# Nanobody design against the Laribacter PepSY domain-containing protein

Target sequence: MSPAPYAVALLAFSSTPVLADPPATPCTQAPRSEWMSDEKLLTAVRQQGYKLKRFDMERNCAEVEGWNAQGARVELRLDPTSARVVSCKYK

Starting nanobody, numbered sequentially along the chain: EVQLVESGGGLVQAGGSLRLSCVASGITLGSEWLAWYRQPPGNERDWVATIRDGDTDYADSVKGRFTVSRDNAKNTLYLQMNSLEPEDTATYYCWDSGRIIWGQGTLVTVSS

This is the structural model for those sequences.
Amino acid sequence: MSPAPYAVALLAFSSTPVLADPPATPCTQAPRSEWMSDEKLLTAVRQQGYKLKRFDMERNCAEVEGWNAQGARVELRLDPTSARVVSCKYK
Amino acid sequence: EVQLVESGGGLVQAGGSLRLSCVASGITLGSEWLAWYRQPPGNERDWVATIRDGDTDYADSVKGRFTVSRDNAKNTLYLQMNSLEPEDTATYYCWDSGRIIWGQGTLVTVSS
């Protein structure tokens, strides 16, 4: 157990801004040939009740900004092979 | 049949201006978000601007230079592009989020 002089406490800053966006995790390992077309993917997202403001494809995810059915602002990351919501960030 | 048709592209010198139009036919442009995207030659399509009922948002690279607007009486979405730079060279597409449809695109070339 290291004494205080080596700033082990600095490395123990587990509450640091690690929340400052860790590297994005891919939503799928499937090759692009297995991905839905943008049209089908976004249609499926709308059918789940979302309103779409913009979208982008990044790191094997479909990234969507918009609103859920309750009107809350959300940022979604979706698996482009299935339109499954991998994560949802409320704003 | 539902179509979005862009127009107004062309060749312009850096520092110049262009106004793009996107006319919808077969539908009335809805109350959902409408957007402009652009695809530089050999590159991925990038989001440019979006609008819904006067609420607008812009990519950082165009903020202050581009203005998106709509004219409901003409069923048309516009993009006013000022202070154009060579990096703005792209095919510009309009997008309707409510029906998930794209226009065919209009080419903008900005020469130095």

All structures and binding effects below were computed rather than measured, and are at best reasonable guesses.

## Design 1: E32R, S97H, G98R

In the starting binder, CDR1 residue E32 formed a salt bridge with target K51. In CDR3, S97 and G98 made backbone hydrogen bonds to target R46, and S97 also touched target L52 and bonded to its backbone. Together, E32R, S97H and G98R were predicted to reduce binding sharply. No reliable pose emerged, possibly because the added arginines repelled this positive patch.

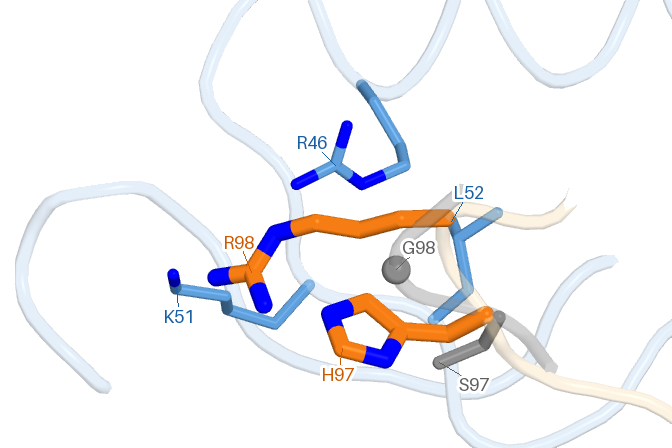
S97H and G98R overlaid on the earlier pose near target R46, K51 and L52, with old side chains gray, new ones orange and target residues blue. Only one of the repeated predictions is pictured each time, with dashes for its possible hydrogen bonds; the description keeps to bonds found in a majority of the models.

## Design 2: W33V, I100T

Binder W33 (CDR1) lay against target K53 and W67, and I100 (CDR3) against target E39, L42 and R46. Under W33V and I100T, predicted binding was much better, and this became the baseline.

V33 kept the W67 contact, and binder R52 now reached W67 too. T100 still touched E39 and L42 while hydrogen-bonding to R46. A hydroxyl may suit that partly charged site, and valine may have made room for R52, but neither change was isolated.

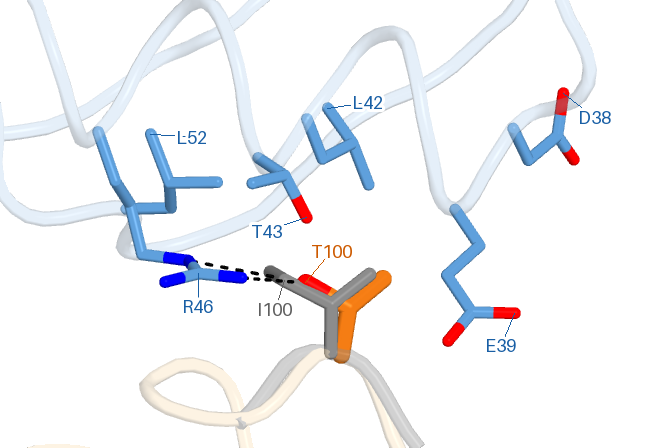
I100T beside target E39, L42 and R46.

## Design 3: T50R, G98L, T100D

Binder T50 (CDR2) touched target K53 and hydrogen-bonded to its backbone, while G98 and T100 bonded to target R46. The variant with T50R, G98L and T100D was modelled as a far weaker binder than the baseline. Its placement was uncertain, though an arginine beside K53 could have brought both crowding and repulsion.

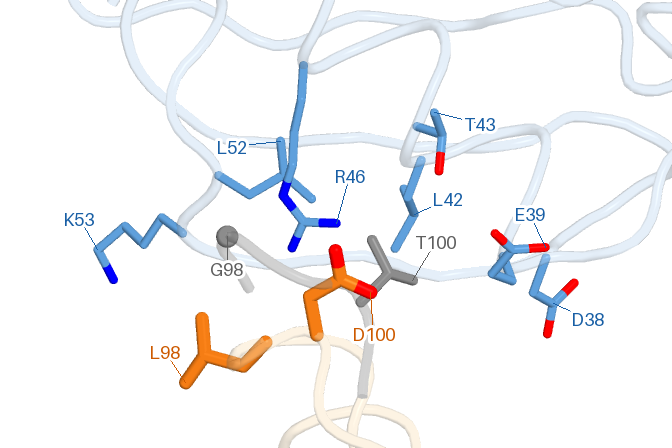
T100D and G98L near target E39, L42 and R46.

## Design 4: R52K, S97W, R99H

Binder R52 (CDR2) rested on target W67, S97 bonded to target R46 and L52, and R99 (CDR3) grazed R46. Were the binder to take on R52K, S97W and R99H, the expected result would be a large loss of binding. Without a dependable pose, tryptophan overfilling the space at position 97 remained only a guess.

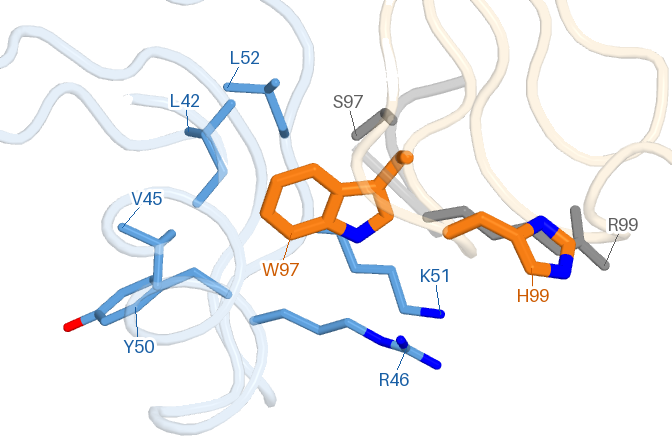
S97W and R99H near target R46, K51 and L52.

## Design 5: S97A

S97A removed the hydroxyl from a binder serine that hydrogen-bonded to target R46 and the L52 backbone. Predicted affinity declined from the baseline. A97 still touched L52, but both bonds disappeared, which probably explained the decline. Elsewhere, binder V33 gained contact with target K51, and T100 lost contact with target E39.

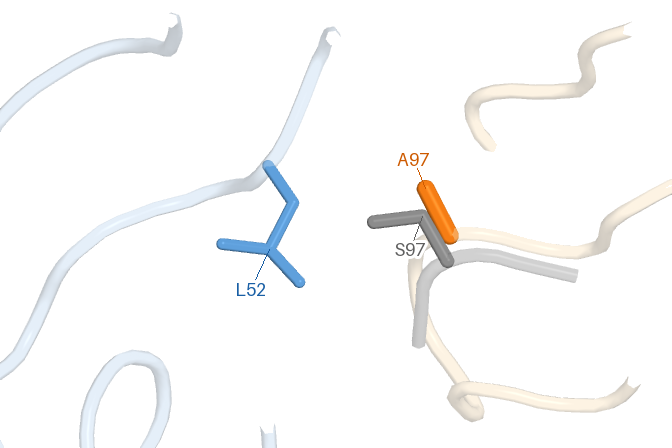
S97A beside target L52.

## Design 6: T50S

T50S removed a methyl group from the binder residue that leaned on target K53 and bonded to its backbone. Modelling suggested that this greatly hindered recognition of the target. No trustworthy pose was found, and since serine retains a hydroxyl, the size of the loss went unexplained.

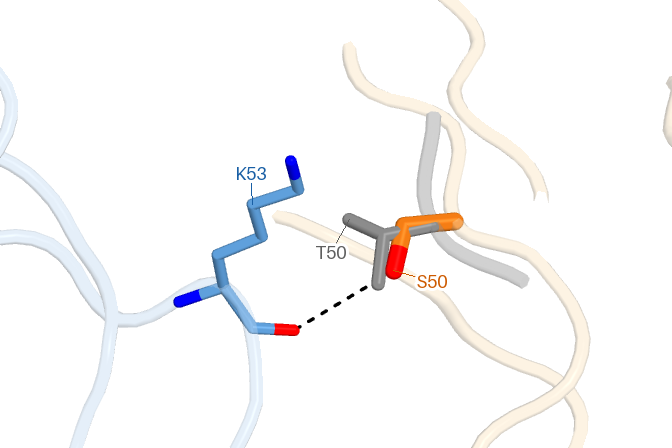
T50S beside target K53.

## Design 7: T100V

Binder T100 touched target E39 and L42 and hydrogen-bonded to R46. The prediction for T100V was reduced binding. Valine, nearly the same shape, kept the packing but lost the bond, suggesting that the hydroxyl mattered. Binder D57 also no longer sat near the like-charged target E65, which evidently did not compensate.

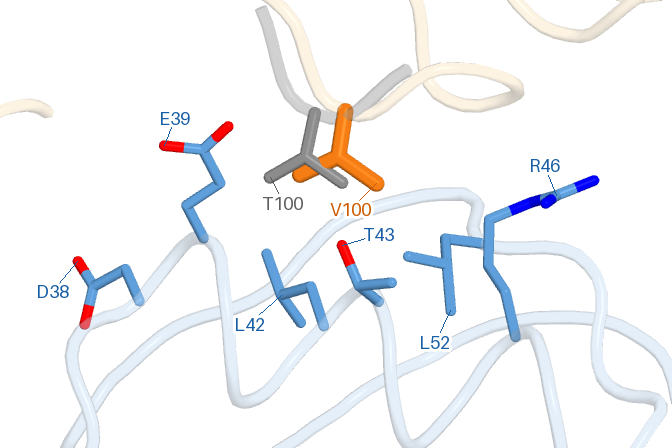
T100V beside target E39, L42 and R46.

## Design 8: A35F, D57I, T100D

Binder A35 (CDR1) had no consistent target contact, D57 (CDR2) formed a salt bridge with target K53, and T100 bonded to target R46. Under A35F, D57I and T100D, computed binding was far worse. The pose was unresolved; removing the salt bridge and placing an acid near target E39 were both plausible causes.

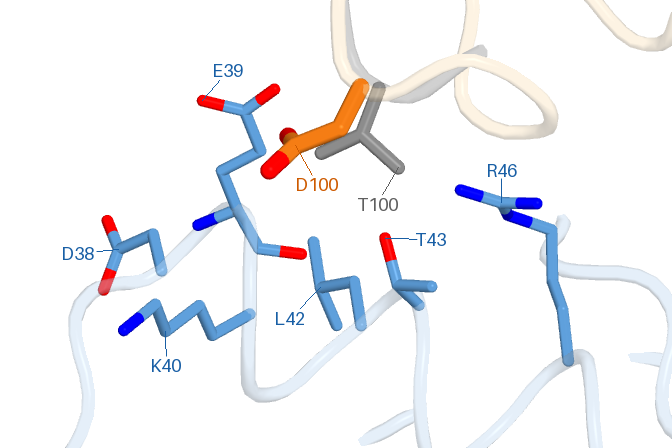
T100D overlaid on the earlier pose near target D38, E39 and R46.

## Design 9: T50F, R99Y, T100S

Binder T50 bonded to the target K53 backbone, R99 brushed target R46, and T100 bonded to that same arginine. With T50F, R99Y and T100S, the variant was predicted to be a much weaker binder. It could not be placed reliably. Phenylalanine's lack of a hydroxyl for the K53 backbone may have contributed.

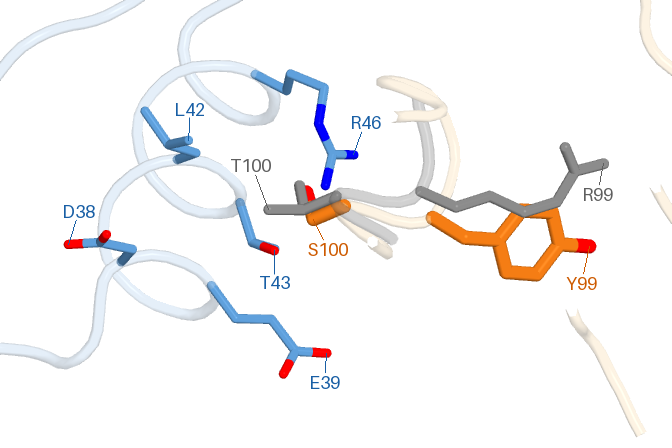
T100S and R99Y overlaid on the earlier pose near target E39, L42 and R46.

## Design 10: D57A

Binder D57 lay against target K53 and paired with its charge, though close to the acidic target E65. Taking on D57A was expected to bring a large loss of binding. No credible pose remained, suggesting that the salt bridge outweighed any repulsion from E65.

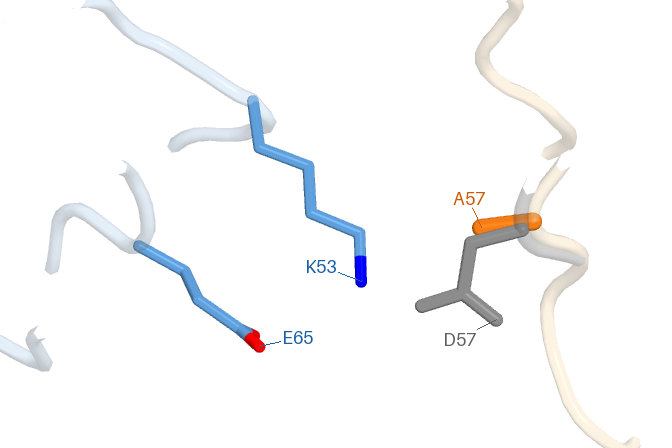
D57A near target K53 and E65.

## Design 11: A35Q, D57Y, G98D

Binder A35 lacked a steady partner, D57 paired with target K53, and the G98 backbone bonded to target R46. With A35Q, D57Y and G98D, predicted affinity fell far below the baseline. The new contacts could not be determined, but losing the acid at position 57 was a likely contributor, as in design 10.

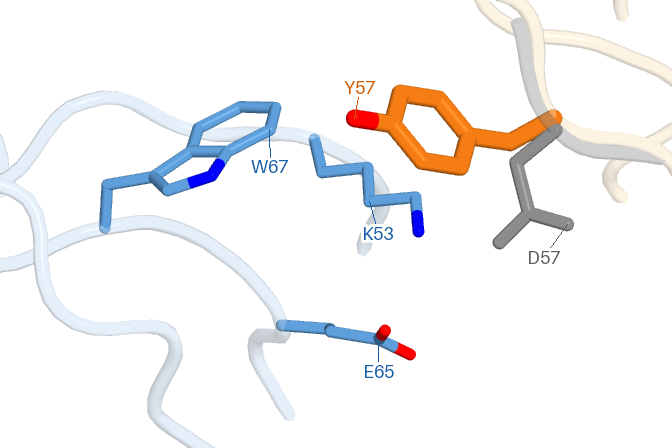
D57Y overlaid on the earlier pose near target K53, E65 and W67.

## Design 12: D53E, S97A, G98D

Binder D53 (CDR2) made no lasting target contact, S97 bonded to target R46 and L52, and G98 bonded to R46. Modelling suggested that D53E, S97A and G98D together enhanced recognition, and all three entered the baseline.

D98 formed a salt bridge with target K51, A97 kept the R46 bond and L52 packing, and E53 still had no steady partner. Binder V33 and W95 gained contacts with target K51 and L42, respectively. Since S97A alone had been unfavorable, the salt bridge was a plausible source of the gain, although this design did not isolate it.

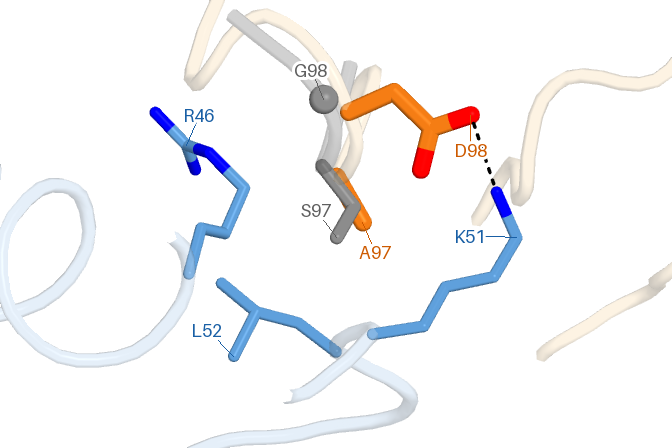
S97A and G98D near target R46, K51 and L52.

## Design 13: D98R

D98R reversed the charge of the binder residue paired with target K51. The prediction was a steep reduction in binding. No convincing pose was found, consistent with trading a salt bridge for repulsion from target K51 and R46.

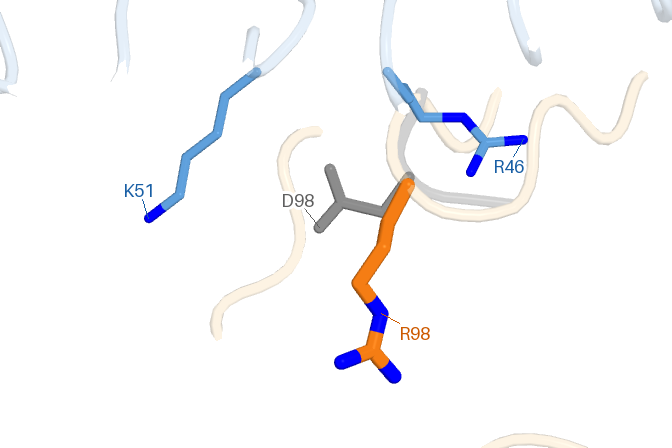
D98R near target R46 and K51.

## Design 14: T50S

Binder T50 still touched target K53 and bonded to its backbone. Under T50S, predicted binding was better, and the change joined the baseline.

S50 kept both interactions, while binder framework residues Y37 and W102 lost their packing against target F55. These contacts did not explain the gain. The same change had fared very poorly in design 6, so its effect apparently depended on the changes adopted in design 12.

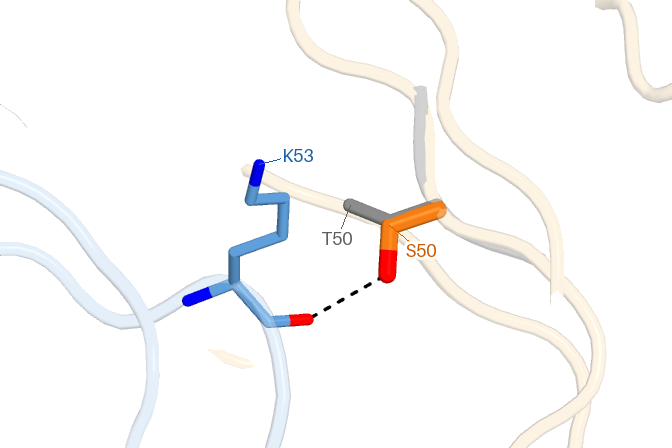
T50S next to target K53.

## Design 15: R52Y, D57E

Binder R52 lay against target W67 and the like-charged K51, while D57 paired with target K53. The variant carrying R52Y and D57E was modelled as a weaker binder than the baseline.

Y52 kept both packing contacts, E57 formed salt bridges with target K53 and R73 while staying near E65, and binder T100 gained contact with target L42. These seemingly favorable contacts did not account for the decline.

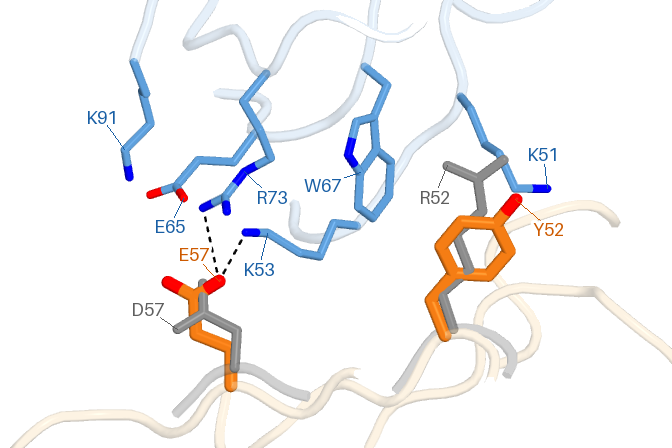
D57E and R52Y near target K51, K53, E65, W67 and R73.

## Design 16: R99K

Binder R99 made only glancing contact with target R46. Were the binder to take on R99K, essentially no change in binding would be expected, and the baseline kept R99. K99 was just as peripheral, which probably explained why exchanging one positive side chain for another mattered little.

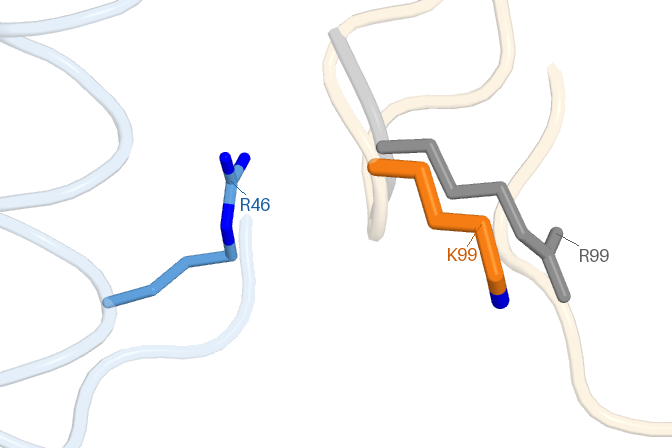
R99K near target R46.

## Design 17: S31P, R52P, D55S

Binder S31 (CDR1) grazed target K51, D55 (CDR2) grazed target W67, and R52 rested on both. With S31P, R52P and D55S, computed affinity declined from the baseline.

P52 retained only W67, and S55 had no steady contact. Binder T100 gained target L42, but V33 lost target K51, W95 lost L42, and A97 lost its bond to target R46. The prolines may have reshaped the loops and shifted the wider interface.

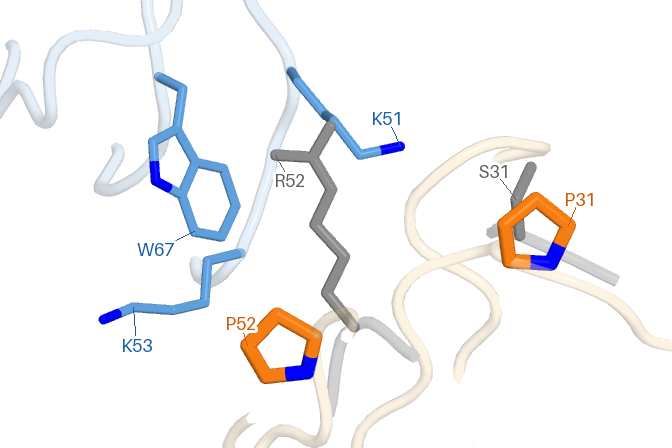
R52P and S31P near target K51, K53 and W67.

## Design 18: D98V

Binder D98 held a salt bridge with target K51 and a backbone hydrogen bond to target R46. Modelling suggested that D98V severely hindered recognition. V98 merely brushed R46, binder V33 and R52 lost K51, and A97 lost its R46 bond, although T100 gained target L42. The aspartate probably helped hold neighboring contacts in place.

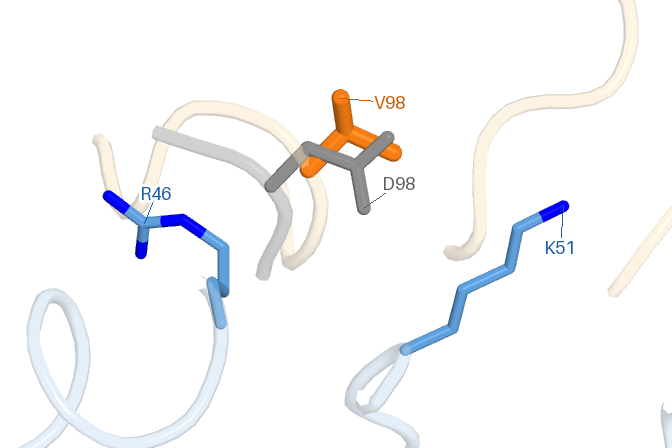
D98V near target R46 and K51.

## Final design and what the target wants

The best was design 14, carrying W33V, T50S, D53E, S97A, G98D and I100T. It was predicted to bind far better than the starting nanobody, with a confidently modelled interface.

Final sequence: EVQLVESGGGLVQAGGSLRLSCVASGITLGSEVLAWYRQPPGNERDWVASIREGDTDYADSVKGRFTVSRDNAKNTLYLQMNSLEPEDTATYYCWDADRTIWGQGTLVTVSS

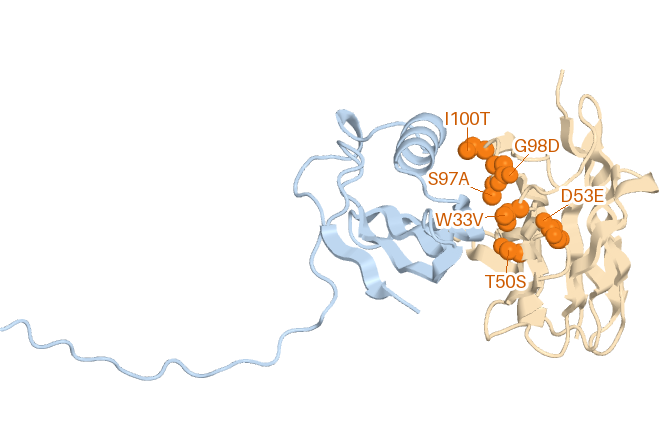
The final complex, with the target pale blue, the binder pale orange and side chains that differ from the start as orange spheres.

The predictions favored acids facing the target's lysines: binder D57 opposite target K53, and binder D98 opposite target K51. Single changes that removed either charge caused large predicted losses. At binder position 100, threonine was preferred to valine, probably because it could both pack and hydrogen-bond to target R46.

Around these, binder V33 and R52 covered target K51 and W67, and W95 lay against target L42 and F55. In the framework, binder W47 touched target R54, and Y37 bonded to the target F55 backbone. Y37, W47 and W95 were never varied.

Small side chains were favored at binder position 50, with a hydroxyl for the target K53 backbone, and at position 97, against target L52. Serine at 50 and alanine at 97 appeared in improved designs only with E53 and D98 present.

The predictions argued against a positive or hydrophobic residue at binder position 98 and against removing the acid at 57. Bulky residues at 50 or 97 and prolines at 31 and 52 also looked unfavorable, though these were tried only alongside other changes.